The target was the molybdopterin synthase sulfur carrier subunit from a Chloroflexota bacterium.

Target sequence: MSVSIYIPSPFRTITGSKDYISAVGNTVEDILDSIEEQYPGFSHLVFDEQHKLPGHINIYLNNQEIHEIEGLQTKVRSGDQLAIIPALAGGTM

Starting antibody Fv, with heavy chain (HC) and light chain (LC) each numbered sequentially: VH: QVQLQQPGAELVKPGASVKLSCKASGYTFTNRPINWVKQRPGQGLEWIGNIEPVSGVTNYNERFKSKATLTVDTSSSTAYMQLSSLTSDDSAVYYCARPKYFDTPFAYWGQGTLVTVSA VL: EIVMTQAAPSVPVTPGESVSISCRSSKSLEVLGEVSLLYWFLQRPGQSPQLLIYRASNRLSGVPDRFSGSGSGTAFTLRISRVEAEDVGVYYCLQRLELQKTFGAGTKLELK

A model of the two together, with the target as the first chain:
């Protein structure tokens, strides 16, 4: 499954200033994890040590927050759009 | 349980080709790339290349570009490596491996296939 | 190509002692100013390689805490405290900063 991913401004240093990238995978977790291959260090920004989302990161699939579906296990389809939306504060939530 | 199953051994003649298999189970085959690694007897590990199962995109170590061809059959959850124009230098154990997550590479290994090139 | 150098081809050790294995890279493996893409593997005799340490210092689940990784940039160390007989084998470092992955030549840990 190929999806388009919106990269928030704080993460664009890793993606070479790109605000949208494409990745492949079957779930939201797989999509976010696969970015690491082309953009080393990306996983450190979006996953904690247990490979879960940190509290200051929200993910939307087609404008719906993934918590309302199946979280990181939410399945994706080709042409879906993800958005990575950090909280305004840079500290813990 | 993640498993990568490889045949134990292949005996082949110089100048021939061999196609090695790596059958994946215990996970969704398309979620992770398959890497291949060579180890000659008593020697170290050499990365050969990898393949992304959805796109078929490959990355090769330059030293193996003319030796190895990586493919997948997603319907059988199987990765393949063809080694061409075999010589005695190709006698080695060949492993397939996959990451757990992309930042934890080579977390799962097959048992390796011993290729012996003998006249 | 990033060259990975393990200067010692073998290290003898007495059970119960501690040992350190070194690895150097020809290029800094650091990203984000804090993460090094350096990995340690053990291959026991007759077995497939086994991942021990990821991102220089993180133990994979199930790896005993007597294994620890340290270092950053171009110089890395794997330390094994209180070596046991099951720790015998060849230790490899690996970099994945680039798509072309490269291993060190290996360091064999041998019982005295």
């Amino acid at each position: 499954m190929s999806v388009s991913i919106y990269i928030p401004s704080p993460f664009r240093t890793i993606t070479g200033s790109k605000d949208y990238i494409s990745a492949v995978g079957n779930t939201v977790e797989d999509i976010l994890d696969s970015i690491e291959e082309q953009y080393p260090g990306f996983s450190h920004l979006v996953f904690d040590e247990q490979h879960k989302l940190p509290g200051h990161i929200n993910i939307y699939l087609n404008n719906q927050e993934i918590h309302e579906i199946e979280g990181l296990q939410t399945k994706v389809r080709s042409g879906d759009q993800l958005a990575i939306i950090p909280a305004l504060a840079g500290g813990t939530m | 349980q993640v498993q990568l199953q490889q045949p134990g051994a292949e005996l082949v003649k110089p100048g021939a080709s061999v196609k090695l298999s790596c059958k994946a189970s215990g996970y969704t085959f398309t979620n992770r790339p398959i890497n291949w690694v060579k180890q000659r007897p008593g020697q170290g590990l050499e990365w050969i290349g990898n393949i992304e199962p959805v796109s078929g995109v490959t990355n090769y170590n330059e030293r193996f570009k003319s030796k190895a061809t990586l493919t997948v059959d997603t319907s059988s959850s199987t990765a393949y490596m063809q080694l061409s124009s075999l010589t005695s230098d190709d006698s080695a154990v060949y492993y397939c491996a996959r990451p757990k997550y992309f930042d934890t590479p080579f977390a799962y290994w097959g048992q390796g296939t011993l290729v012996t090139v003998s006249a | 190509e990033i060259v990975m150098t393990q200067a010692a081809p073998s290290v003898p050790v007495t059970p119960g002692e501690s040992v350190s294995i070194s690895c150097r890279s020809s290029k800094s493996l650091e990203v984000l100013g804090e993460v090094s893409l350096l990995y340690w593997f053990l291959q026991r005799p007759g077995q497939s390689p086994q991942l021990l340490i990821y991102r220089a210092s993180n133990r994979l689940s199930g790896v005993p805490d007597r294994f620890s990784g340290s270092g950053s940039g171009t110089a890395f160390t794997l330390r094994i405290s209180r070596v046991e007989a099951e720790d015998v084998g060849v230790y490899y470092c690996l970099q994945r900063l680039e798509l072309q992955k490269t291993f060190g030549a290996g360091t064999k840990l041998e019982l005295k």

Every structure and binding verdict here was predicted computationally, and none was measured.

## Variant 1: HC Y101H

HC Y101, in CDR-H3, rested against target D33 and H51. Mutating it to histidine made the design less likely to bind, by the model. The histidine kept contact with target H51 and hydrogen-bonded to it, but no longer touched D33. The new bond apparently did not make up for the smaller ring.

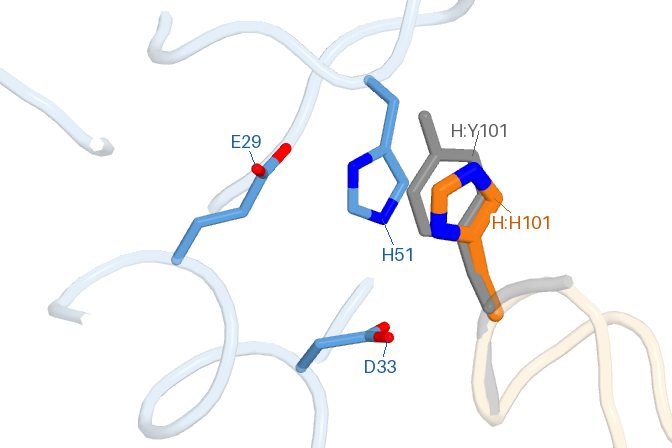
HC Y101H near target E29, D33 and H51, with the old side chain in gray, the new one in orange and target residues in blue. Each close-up shows one of several predicted models, with close polar atoms joined by dashes; only those that persist from model to model count as bonds in the text.

## Variant 2: HC Y101G

HC Y101G removed the ring that lay against target D33 and H51 altogether. The model rated binding far less likely than for the starting design. It could not place the complex with confidence, which, alongside the histidine result, suggests that this position needed a large side chain.

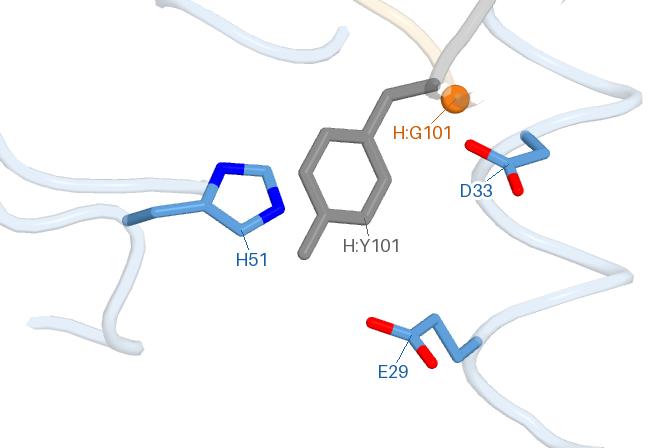
HC Y101G with target E29, D33 and H51.

## Variant 3: HC R32N

In CDR-H1, HC R32 formed salt bridges with target D30 and D33. With asparagine there, predicted binding became far less likely. No reliable binding mode emerged, probably because a short, neutral amide cannot replace a positive charge spanning two carboxylates.

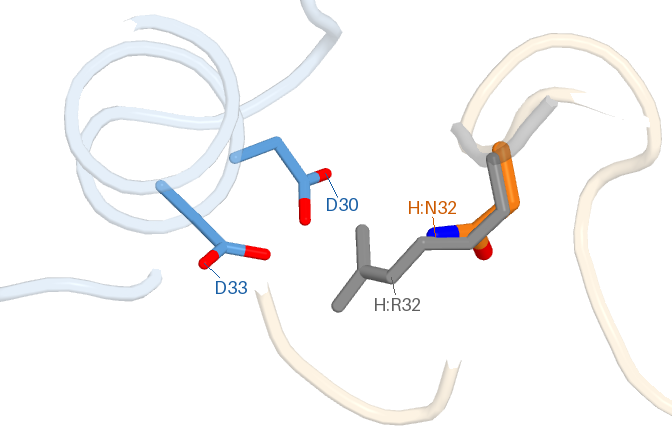
HC R32N laid onto the earlier design's pose, beside target D30 and D33.

## Variant 4: HC R32L

HC R32L put a hydrophobic side chain in place of the same bridges to target D30 and D33. This variant was also far less likely to bind, by the model, and its docking was uncertain. Bulk without charge seemed of little use against this acidic helix.

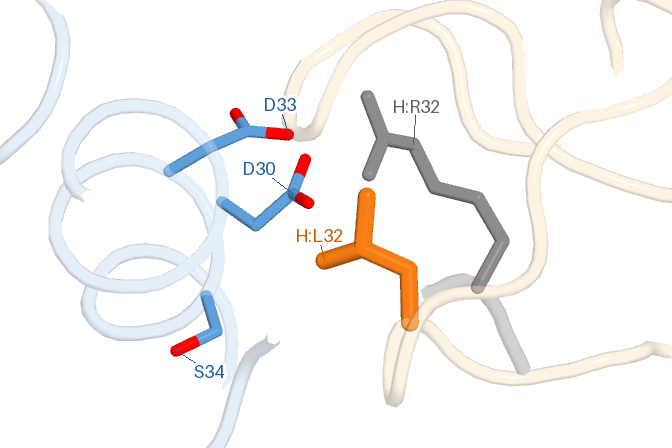
HC R32L superimposed on the earlier design's pose, with target D30, D33 and S34.

## Variant 5: HC D103V

HC D103, in CDR-H3, sat against target E36 and S43 and was changed to valine. The modelled chance of binding fell sharply, leaving the starting design as the current lead. There was no dependable structure to inspect, but a branched, nonpolar residue may have suited these polar neighbours poorly.

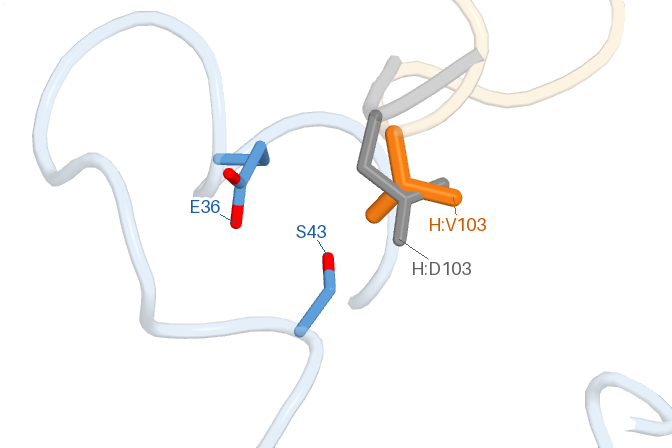
HC D103V beside target E36 and S43.

## Variant 6: HC N31S

HC N31S shortened a CDR-H1 residue that hydrogen-bonded to target N26 and D30. The model judged the variant more likely to bind, and it became the current lead. Serine only grazed those two residues, so its contacts do not explain the gain. Possibly the smaller side chain let the loop settle more comfortably.

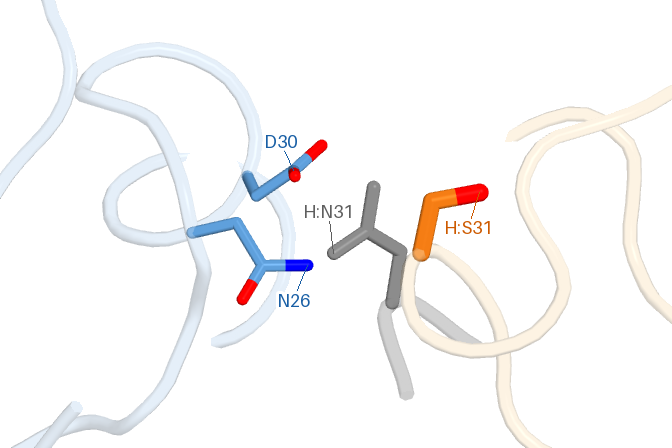
HC N31S next to target N26 and D30.

## Variant 7: HC F102P

HC F102, in CDR-H3, covered target D33, S34, E36 and E37 and made a backbone hydrogen bond to D33. Proline here left the design less likely to bind than the current lead, according to the model.

The proline still touched target D33, E36 and E37, but the S34 contact and the backbone bond were gone. HC R32 switched its salt bridge from target D30 to D33, HC N50 lost a hydrogen bond to target E37, and HC Y101 came away from target D33. Proline has no backbone NH to donate, which plausibly mattered in this arrangement of the loop.

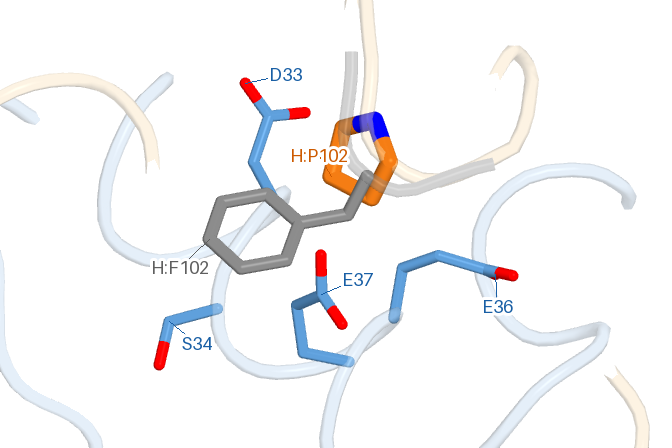
HC F102P among target D33, S34, E36 and E37.

## Variant 8: HC R32P

In the current lead, HC R32 paired with target D30. Replacing it with proline made binding far less likely in the prediction. The model settled on no convincing complex, again pointing to the lost charge, perhaps compounded by a constrained backbone.

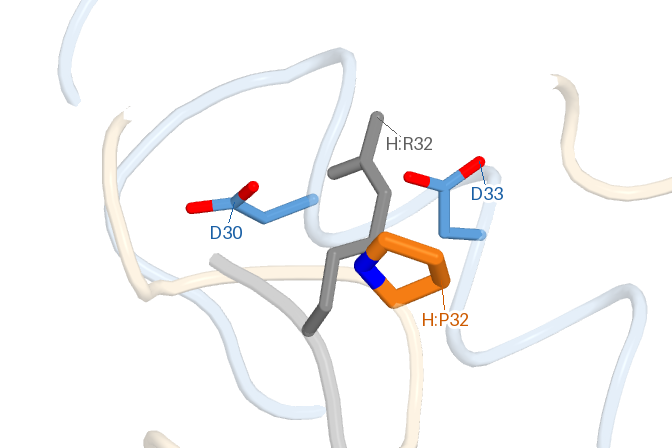
HC R32P with target D30 and D33.

## Variant 9: HC S31P

HC S31P replaced the serine that lightly brushed target N26 and D30. By the model, this lowered the likelihood of binding, so serine stayed. Proline pressed against target G25 and D30, and HC R32 gained a bridge to target D33. However, hydrogen bonds from HC T30 to target N26 and HC N50 to target E37 disappeared, as did the contact of HC E52 with target V24. The rigid ring may have shifted the surrounding loops.

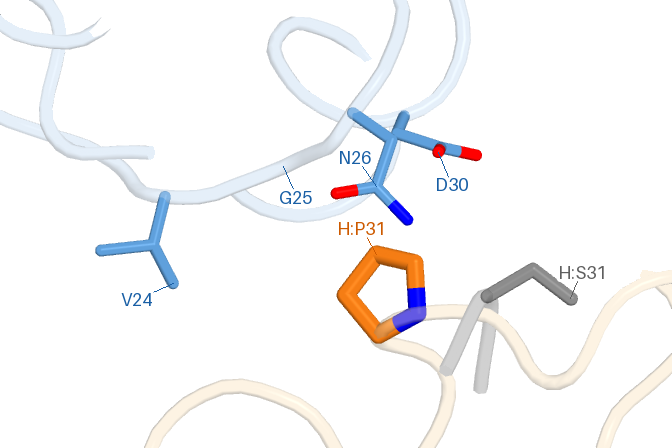
HC S31P near target V24, G25, N26 and D30.

## Variant 10: HC D103V with N31S

HC D103 still lay against target E36 and S43 when valine was tried in the N31S background. Once more, the variant came out far less likely to bind in the model. Valine scarcely reached either neighbour, and LC E34 stopped packing against target H44, although LC R96 gained a salt bridge to target E37. Aspartate may have supported a loop shape that valine could not.

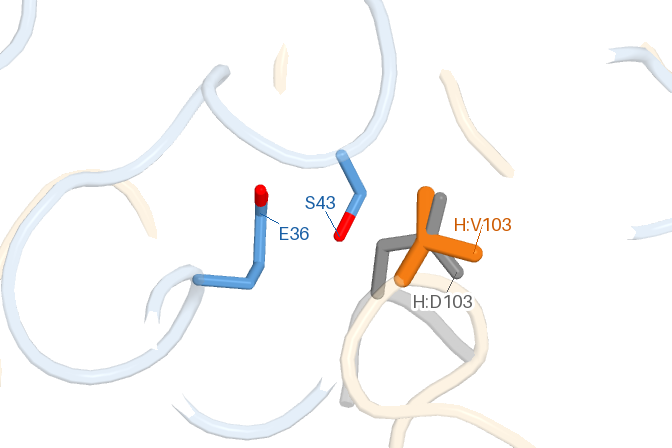
HC D103V in the N31S background, with target E36 and S43.

## Variant 11: LC R96H

LC R96, in CDR-L3, held target E36 through a salt bridge, packing and a hydrogen bond to its backbone. Histidine in its place cut the predicted likelihood of binding steeply. It made only glancing contact with target E37 and P40, and a new bridge from HC R32 to target D33 did not compensate. Being shorter and mostly neutral, histidine probably lacked both the reach and the charge.

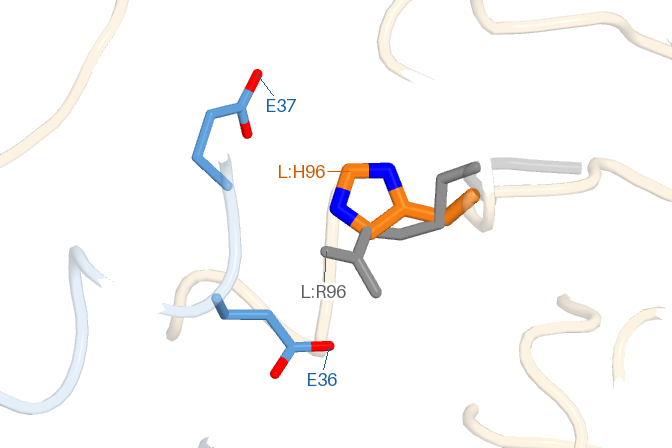
LC R96H beside target E36 and E37.

## Variant 12: LC L37W

LC L37W enlarged a CDR-L1 leucine that leaned on target P40. The model found this variant far less likely to bind and gave it no trustworthy orientation. The indole may simply have been too big for the space.

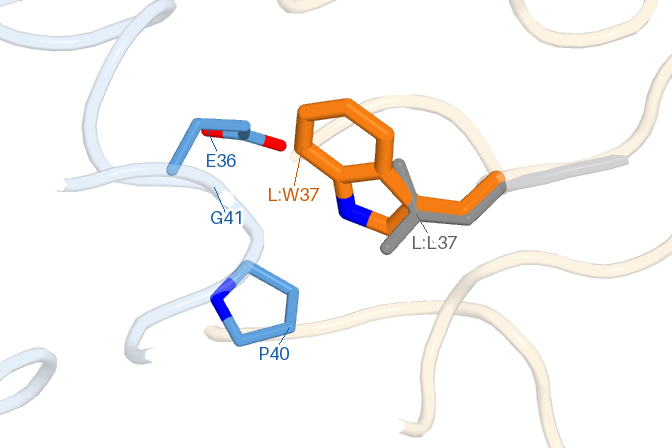
LC L37W laid onto the earlier design's pose, near target E36, P40 and G41.

## Variant 13: LC E34N

LC E34, also in CDR-L1, touched target H44 and hydrogen-bonded to it. After mutation to asparagine, binding was far less likely by the model's estimate. Asparagine had no consistent target contact, though HC R32 picked up a bridge to target D33. Glutamate's extra length, and perhaps its charge, seemed necessary to engage the histidine.

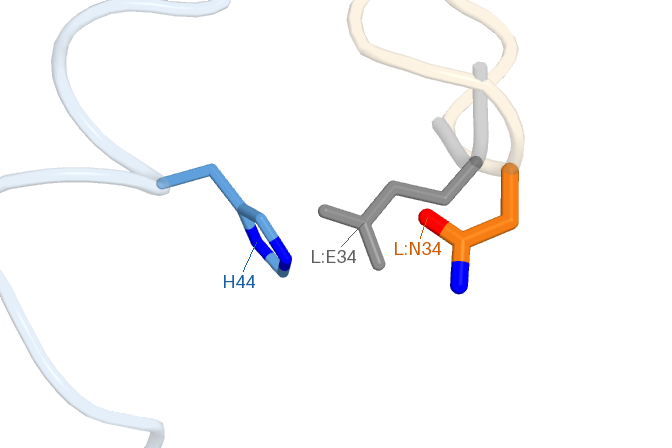
LC E34N with target H44.

## Variant 14: HC E52G

HC E52G stripped away a CDR-H2 side chain that rested on target V24. The result was predicted to be far less likely to bind, with no well-defined complex. One packing contact hardly explains so large a drop, and glycine may instead have loosened the loop.

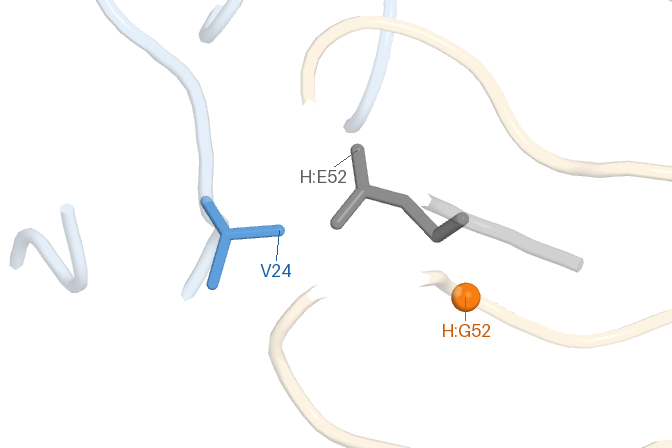
HC E52G next to target V24.

## Variant 15: HC P99K

HC P99, at the base of CDR-H3, had no lasting contact with the target and was mutated to lysine. This made the design more likely to bind, by the model, and the mutation joined N31S in the current lead.

Lysine formed salt bridges with target D33 and E37. HC R32 also packed against and bridged to target D33, while HC P33 met target E37. The added charge pairing probably outweighed three lost contacts: HC N50 with target E37, HC E52 with target V24, and HC Y101 with target D33.

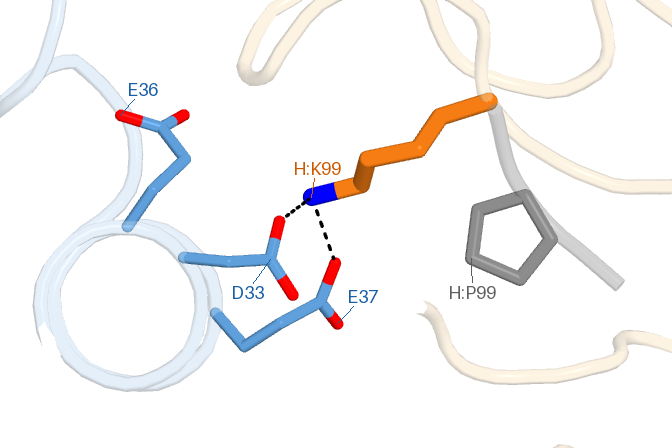
HC P99K with target D33, E36 and E37.

## Variant 16: HC V54L

HC V54L lengthened a CDR-H2 side chain that touched target N26. Binding became more likely in the model, and the mutation was carried into the current lead. Leucine lay against target V24 and G25, and LC L37 gained contact with target G41. The longer side chain presumably reached a less polar surface on the target's strand.

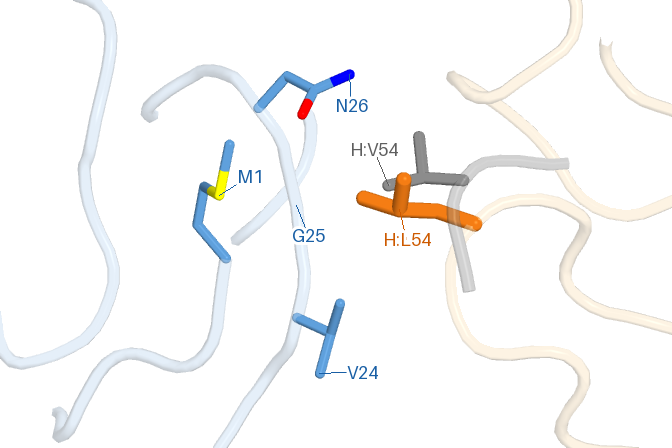
HC V54L near target M1, V24, G25 and N26.

## Variant 17: HC F102P with N31S, V54L and P99K

HC F102 now contacted target E29, L32, D33, E36, S43 and F47, without its earlier backbone hydrogen bond. Proline in this setting left the design about as likely to bind, by the model, and the current lead was kept.

Proline retained target D33, E36 and F47. Hydrogen bonds appeared from HC D103 to target H51 and from LC R55 to target H44, LC R96 packed against target E36, and HC E52 no longer sat close to the like charge of target D33. These changes may have offset the lost packing, especially with no backbone bond left to break.

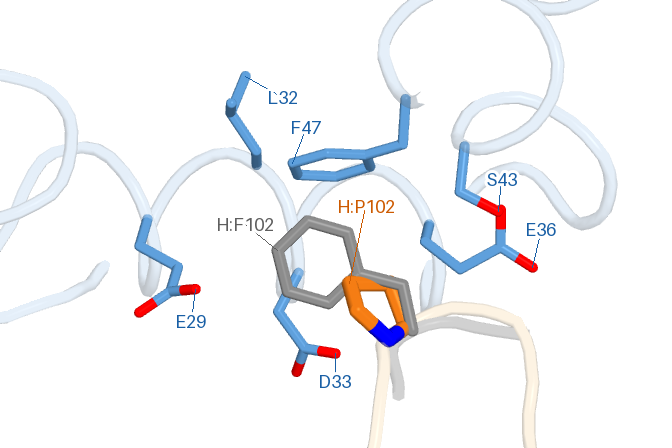
HC F102P among target E29, L32, D33, E36, S43 and F47.

## The final design and what the target favored

The best design carried HC N31S, V54L and P99K. By the model, it was far more likely to bind than the start, and its interface was confidently predicted.

Final sequence: VH: QVQLQQPGAELVKPGASVKLSCKASGYTFTSRPINWVKQRPGQGLEWIGNIEPLSGVTNYNERFKSKATLTVDTSSSTAYMQLSSLTSDDSAVYYCARKKYFDTPFAYWGQGTLVTVSA VL: EIVMTQAAPSVPVTPGESVSISCRSSKSLEVLGEVSLLYWFLQRPGQSPQLLIYRASNRLSGVPDRFSGSGSGTAFTLRISRVEAEDVGVYYCLQRLELQKTFGAGTKLELK

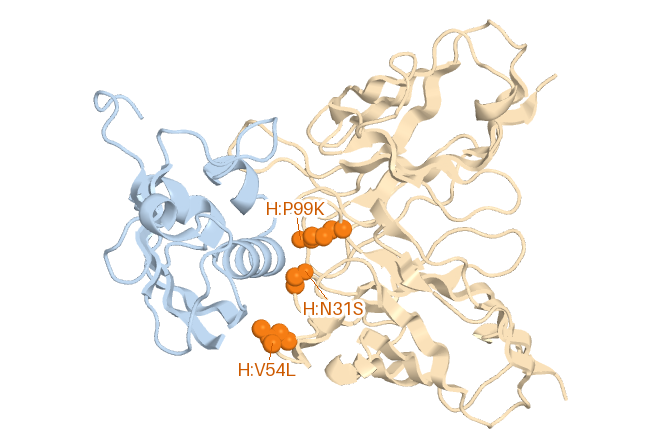
The whole final complex, with the target in pale blue, the binder in pale orange and the side chains that differ from the start as orange spheres.

Above all, the predictions favored long, positive side chains facing the target's acidic helix: HC R32 against target E29, D30 and D33, HC K99 against target D33 and E37, and LC R96 against target E36. Around these, they favored a large aromatic at HC 101 by target H51, leucine at HC 54 on target V24 and G25, leucine at LC 37 on target P40 and G41, and glutamate at LC 34 by target H44. Serine did best of the residues tried at HC 31. HC F102 packed broadly, and proline matched it only in the later background, so a mutation's effect could depend on the rest of the design.

The model disfavored replacing either arginine, shrinking HC Y101 or LC E34, and putting tryptophan at LC 37 or proline at HC 31. Glycine at HC 52 and valine at HC 103 were also costly where tested, even though the original residues made only modest contacts.